Mutating a nanobody against a DUF2383 domain protein

The binder covers a surface of neighbouring helices and a stretch of loop on its target, a DUF2383 domain-containing protein from Emticicia. Polar and charged side chains line one part of this surface, and hydrophobic ones cluster beside them. The binder is a nanobody of 122 residues.

Target sequence: METEKIARELNYLIIHNLDAQEAYIEAAGSTASKDMRDAMLSEAEKRGSFARELQREVKALGEEVAEDVSLAAMWKNVMQGIRGWFRKPTDVRLVEECRQGDDETIVAYDTVLQLGEKFMPSSIYNIIIKQRKEIGLTYQALIKYHEQQLAH

Starting nanobody: QVQLVESGGGLVQAGASLRLSCAASGSIDYSVRYIMGWYRQAPGKQRELVAAISSSGAKTNYADSVKGRFTISRDRAKNMVYLQMNSLKPEDTAVYYCNFNQNKKGKEYQSWGQGTQVTVSS

The predicted pose of the binder on its target:
């Protein structure tokens, strides 16, 4: 019974990382800045690796991984037929969307960690702590970048 | 099944603000993506999307007519979705509906609330 509860929380974090990966890829594809594009693509790869790490843990628990339908596909299906919603966003807007998504991701990680060390094996808890730390570093960098853009 | 209950509607003057709330209850499977949103329907018109948000918060969308005035947000811990409506106009008068949409193992699950009336007088 405990493995199903653990897997549910891990799949929740997997979704956040996969959605973040899609957001960083979108931001990279829409920016004119090479340095920004490279940074966004590097972060997208990092989030993909976080998701794969958690997916391995779900499988090791003998539970089902929740990853098949992409956010982009599901979003398009729900949004189809809505005219004019797809105006091309600016680089500043796309970076802000990544920051907003990461704010939610940090809340998600903190929510799972608040269940405590006894909720899950120490090895899984330590993976989540390490990933949370890495995400926090990116979040702070996005805040600093955003502040620098607004100063001009 | 996910059940949705809207609240926060009312009668206000143009320029005022309202905050709509949508309480979700029932068996939400957080391990699968879902999208929640606000739709509205004025008398004699078709229901239209007002705002939507993904379960991770990574994507939001707004109708052009409400961009800059309305903000969608959510609180996972409370199973709530909110619509902050600022600078209300008579054109915003409608019944506002909360929507839940999830695709799980190839099957679509969709729920609607019963709606809350928003009336904006000039």

Residues are numbered sequentially along each chain, without an antibody numbering scheme. Every structure and every effect of a mutation here is computed, and none is measured. Each round mutates the working design, meaning the best nanobody so far, and is compared with it.

Round 1. Due to S54T/G57S, the predicted interaction is greatly undermined. In the binder's CDR2, T54 keeps the serine's contact with target W75 and adds L71, while S57 rests against target E104, which glycine hardly reached. Binder R33 loses target S70. These contacts do not explain so large a drop, though the loop may need glycine's flexibility. The starting sequence remains the working design.

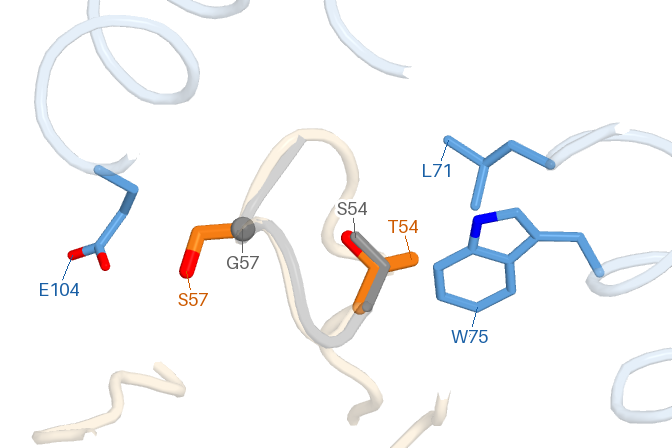
S54T/G57S near target L71, W75 and E104, with old side chains in gray, new ones in orange and target residues in blue. Only one of the repeated predictions is pictured each time, with dashes for its possible hydrogen bonds; a bond that most other predictions lack is treated as absent in the text.

Round 2. The model suggests that I35Y/T60S leaves affinity far lower than before. Binder I35, in CDR1, sits against the hydrophobic target residues M74, W75 and V78, whereas T60 in CDR2 only grazes W75. The mutant cannot be placed reliably on the target, so its contacts are unknown. A tyrosine ring may not fit where the compact isoleucine does. Neither mutation is kept.

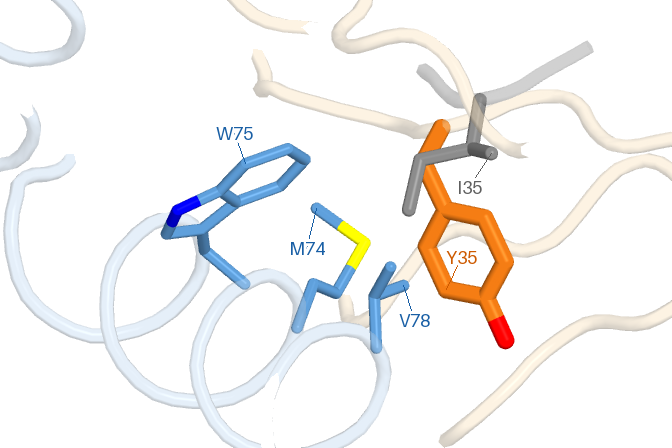
I35Y beside target M74, W75 and V78.

Round 3. I35M/S56Y: a much worse binder, by prediction. Again no dependable complex emerges. Methionine preserves the hydrophobic character of binder position 35 but is longer and lacks isoleucine's branch. In CDR2, S56 lies against target H16 and D19 and hydrogen-bonds to D19, a bond that tyrosine's distant hydroxyl is unlikely to reproduce. Either change could be responsible, and both are dropped.

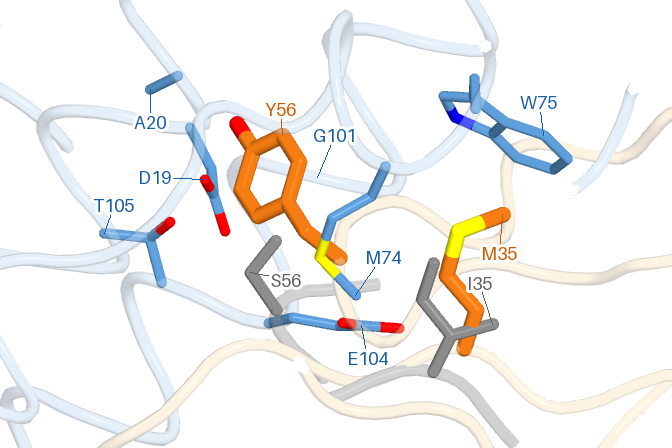
S56Y/I35M with target D19, A20, M74, W75 and E104.

Round 4. Modelling of S31Y/K59W places it about level with the working design. In CDR1, Y31 keeps the serine's contacts with target R8 and N11, reaches E64 and A66, and forms a backbone hydrogen bond with E67. In CDR2, W59 gives up the lysine's salt bridge to target E26. It still touches L71 and W75, spreads over D19, E22, A23 and A72, and hydrogen-bonds to the D19 backbone. Broader packing may offset the lost charge pair. The pair is not adopted.

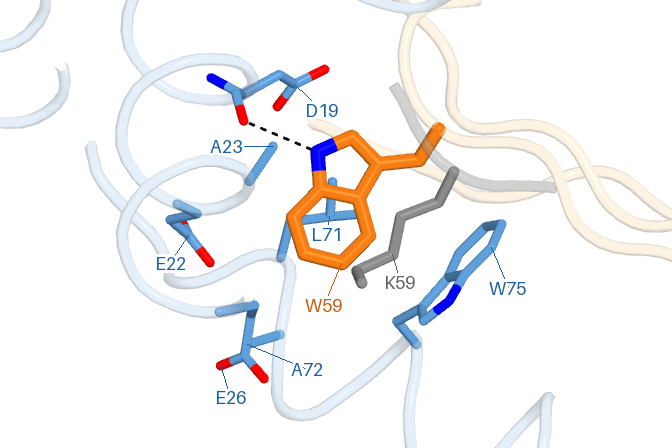
K59W among target D19, E22, A23, E26, L71 and W75.

Round 5. Against the working design, N61G/K105S is predicted to leave binding essentially unchanged. Glycine at binder position 61, in CDR2, removes most of the asparagine's packing on target W75, M79 and W85. In CDR3, S105 trades a salt bridge to target E64 for a hydrogen bond to E67. Neither original side chain appears essential, although a new salt bridge from binder R33 to target E22 may compensate. The working design stands.

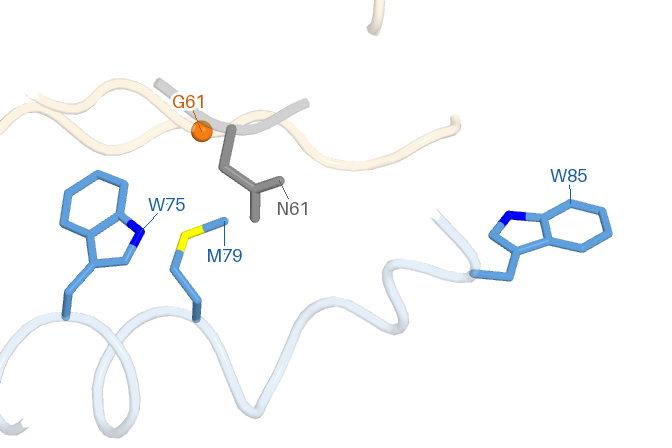
N61G near target W75, M79 and W85.

Round 6. Due to I35Y/T60M, the modelled interaction is severely weakened, and no trustworthy pose is found. Tyrosine at binder position 35 has now fared badly with two different substitutions at the peripheral position 60. That points toward poor fit against target M74, W75 and V78, although a need for T60 itself is not excluded. Both mutations are discarded.

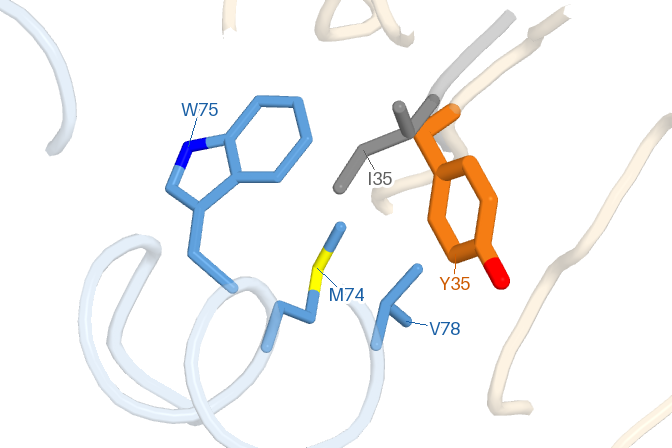
I35Y facing target M74, W75 and V78.

Round 7. The model suggests that R33N/I35M lowers affinity sharply. Binder R33, in CDR1, lies along target I15, S70 and L71, forms a salt bridge with D19 and hydrogen-bonds to the V69 backbone. Asparagine has neither the charge nor the reach for all this. With I35 also replaced and no reliable structure to inspect, the loss cannot be divided between them. Nothing is carried forward.

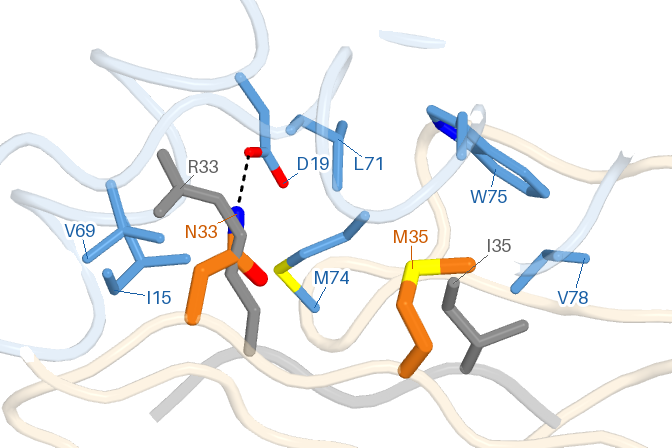
R33N/I35M with target I15, D19, V69, L71, M74 and W75.

Round 8. S56H/N101E: a far poorer binder in the prediction, and one without a credible pose. Histidine puts a ring where the small binder S56 meets target H16 and D19, so crowding is a plausible cause. In CDR3, N101 touches target V78, and a glutamate there would bring charge to a hydrophobic patch. The starting sequence stays in place.

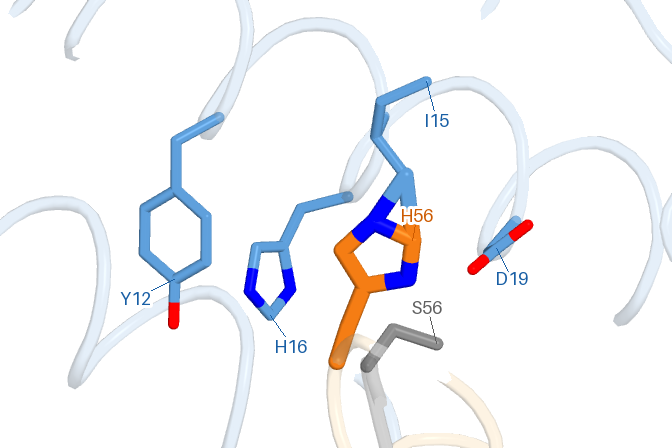
S56H near target Y12, I15, H16 and D19.

Round 9. Modelling of A58V/K59R places it above the working design. Binder A58, in CDR2, scarcely reaches the target, but valine packs against target H16, D19, A20 and G101, apparently filling spare room between helices. R59 keeps the salt bridge to target E26 and the contact with W75, and exchanges L71 for A23. Meanwhile binder R33 gains target L18 and a salt bridge to E22, binder I35 gains target L71, and binder S31 slips off target R8 and N11. The gain belongs to the pair, and both mutations enter the working design.

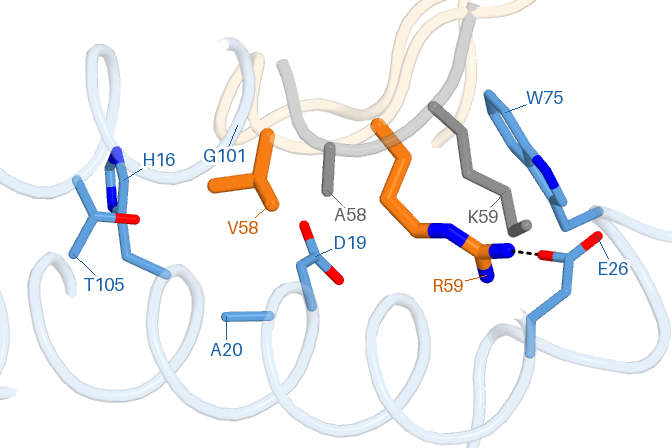
K59R/A58V among target H16, D19, A20, E26, W75 and G101.

Round 10. Against the working design, V32S/R59T is predicted to make a poorer binder. In CDR1, S32 loses the valine's contact with target E67. T59 touches and hydrogen-bonds to target W75 but no longer reaches A23 or E26, and binder S54 loses a hydrogen bond to target D19. Tryptophan at 59 managed without the E26 salt bridge, so reach may matter here as much as charge. V32 and R59 are retained.

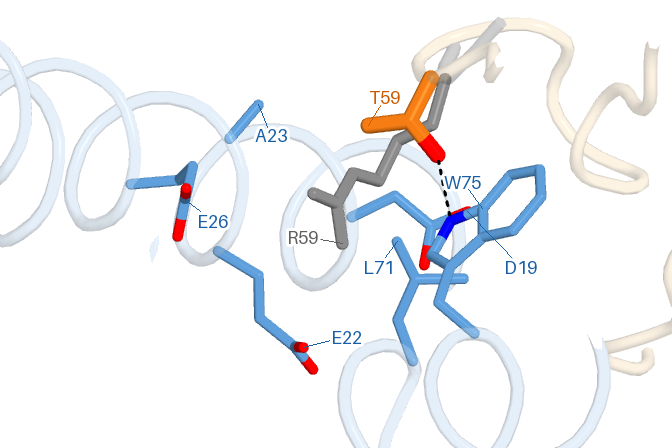
R59T near target D19, A23, E26, L71 and W75.

Round 11. Due to I53T/E108L, the predicted interaction is reinforced. Binder position 53, in CDR2, only brushes target W75 before and after, and position 108, in CDR3, only brushes target M74. The one new contact is between binder N61 and target I82. Removing a charge near the hydrophobic patch could help, but the contacts leave the gain largely unexplained. Both mutations join the working design.

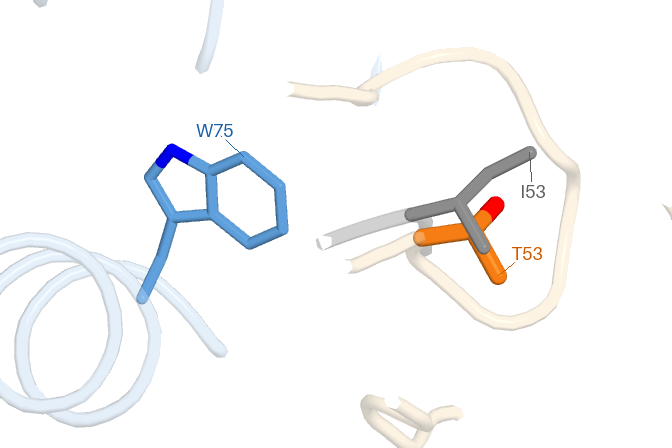
I53T beside target W75.

Round 12. The model suggests that R33W/K104F leaves affinity lower than before. W33 keeps target I15 and L71, adds M74 and W75, and hydrogen-bonds to D19. However, it forfeits the arginine's salt bridges to D19 and E22 and its bond to the V69 backbone. In CDR3, F104 largely loses the lysine's contact with target E67. Together with round 7, this suggests that the acidic helix face prefers a long, positive side chain at 33, though neither round isolates it. The pair is rejected.

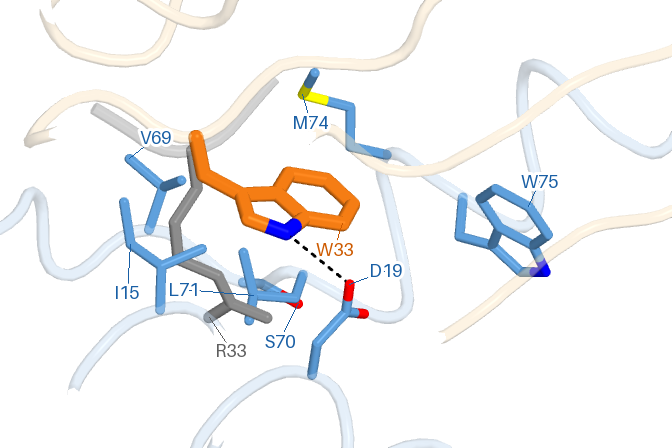
R33W with target I15, D19, V69, L71, M74 and W75.

Round 13. S31N/N103V: no real change in predicted binding. N31 touches target N11, as the serine does in the working design, and adds a hydrogen bond to the R8 backbone. In CDR3, V103 meets the same target residues as the asparagine, V69 and M74. An extra hydrogen bond at an exposed edge may be worth little, since water competes for it. Neither mutation is kept.

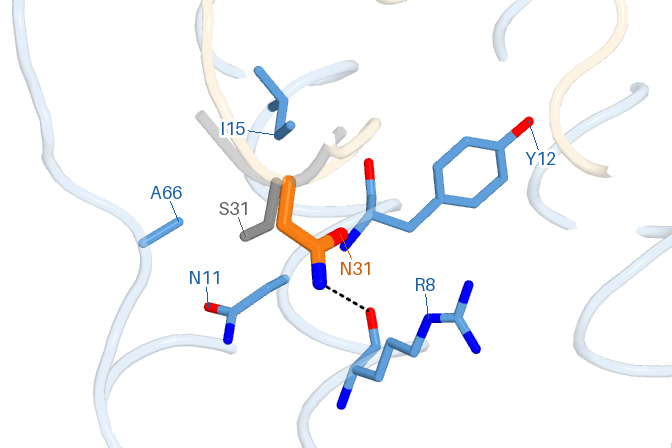
S31N near target R8, N11, Y12 and I15.

Round 14. Modelling of Q102L/N103D puts it roughly level with the working design. Binder position 102, in CDR3, hardly meets target M74 as either residue. D103 keeps M74 but loses V69, and binder N61 loses target I82. This part of CDR3 seems tolerant, since asparagine, valine and aspartate at 103 give similar results. The working design is unchanged.

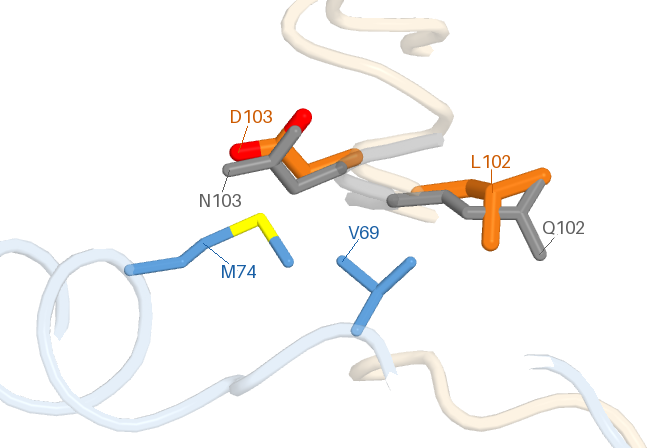
N103D/Q102L beside target V69 and M74.

Round 15. Against the working design, S31T/Y34W is predicted to bind about equally well. T31 extends the serine's contact with target N11 to R8 and Y12. Position 34, also in CDR1, remains at the fringe of target L71 despite the larger ring. Once more, added contact at binder position 31 brings no evident benefit, and the pair is set aside.

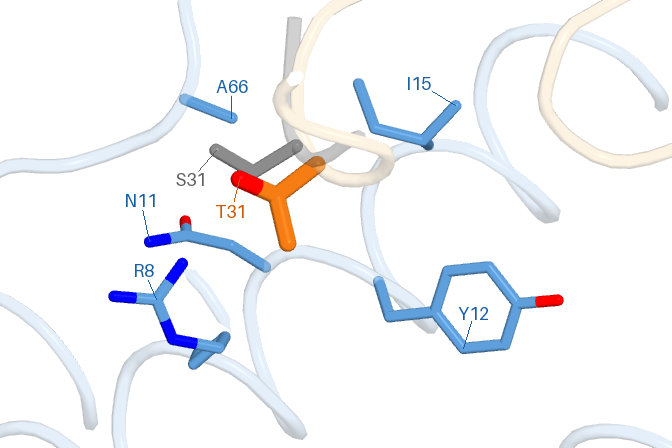
S31T near target R8, N11 and Y12.

Round 16. Due to S56N/V58I, the predicted interaction is badly undermined, leaving no reliable pose. In the working design, S56 packs on target I15 and H16 and hydrogen-bonds to H16 and D19, while V58 sits against H16, D19, A20 and G101. Both replacements are only a little larger, which suggests a tight fit. Every enlargement of S56 has accompanied a large loss, though always with a second mutation. S56 and V58 stay.

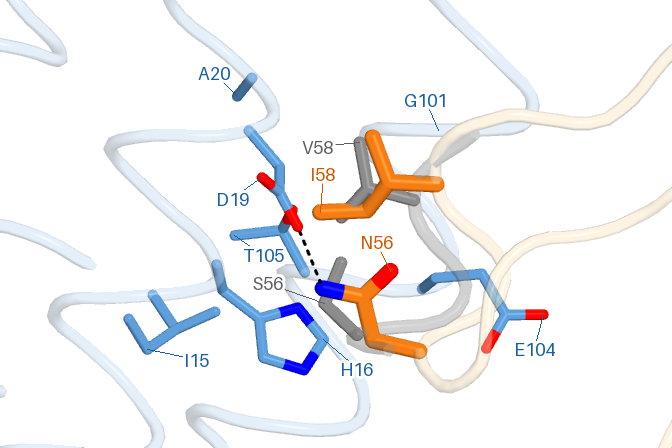
V58I/S56N among target I15, H16, D19, A20 and G101.

Round 17. The model suggests that S31T/N101Q leaves affinity higher than before. This time T31 moves from target N11 to the loop, packing on E64 and A66 and forming a backbone hydrogen bond with E67. Q101 only grazes target M74 and V78, where the asparagine had been packing on M74. Binder N103 loses target V69, and binder D29 comes near the like charge of target E64. S31T gave no gain in round 15, and Y31 made similar loop contacts without one, so N101Q or the combination may matter, but the contacts do not settle it. Both mutations are kept.

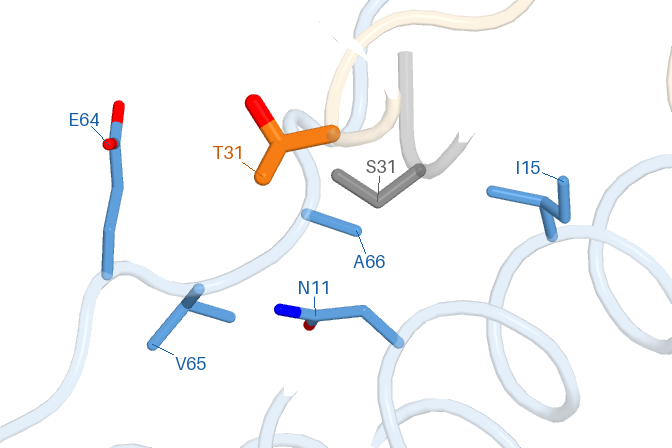
S31T with target N11, E64, V65 and A66.

The best design overall carries S31T/I53T/A58V/K59R/N101Q/E108L. It is predicted to bind far better than the starting nanobody, and its interface is modelled with confidence.

Final nanobody: QVQLVESGGGLVQAGASLRLSCAASGSIDYTVRYIMGWYRQAPGKQRELVAATSSSGVRTNYADSVKGRFTISRDRAKNMVYLQMNSLKPEDTAVYYCNFQQNKKGKLYQSWGQGTQVTVSS

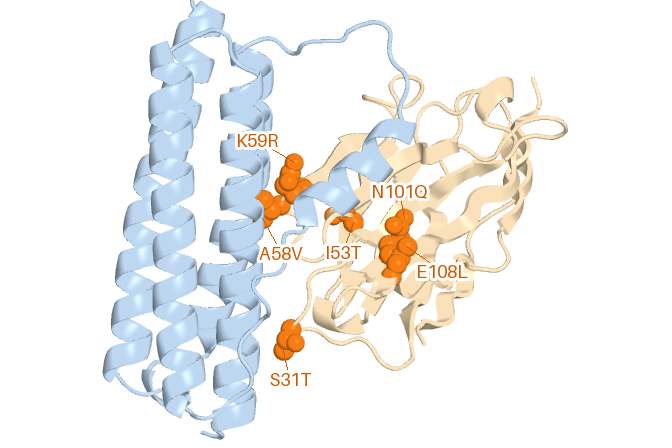
The final complex, with the target in pale blue, the binder in pale orange and the side chains that differ from the start as orange spheres.

The predictions favor an interface carried mainly by CDR1 and CDR2, although paired mutations make each single assignment an inference. The target's acidic helix face suits long, positive side chains: binder R33 for target D19 and E22, and binder R59 for target E26. Around target H16 and D19, the favored side chains are small, with hydrogen-bonding serines at binder positions 54 and 56 and a valine at 58. The hydrophobic patch of target L71, M74, W75 and V78 suits the compact, branched binder I35, with L49 and N61 extending the contact to target I82. Framework R74 and R76, never varied, add salt bridges to target E104 and E9.

The predictions disfavor replacing binder I35 or R33, enlarging the side chains at 54, 56 or 57, going beyond valine at 58, and shortening 59. Binder positions 31, 34, 61, 102, 103 and 105 appear more forgiving, and extra contact at these edges does not by itself improve predicted binding.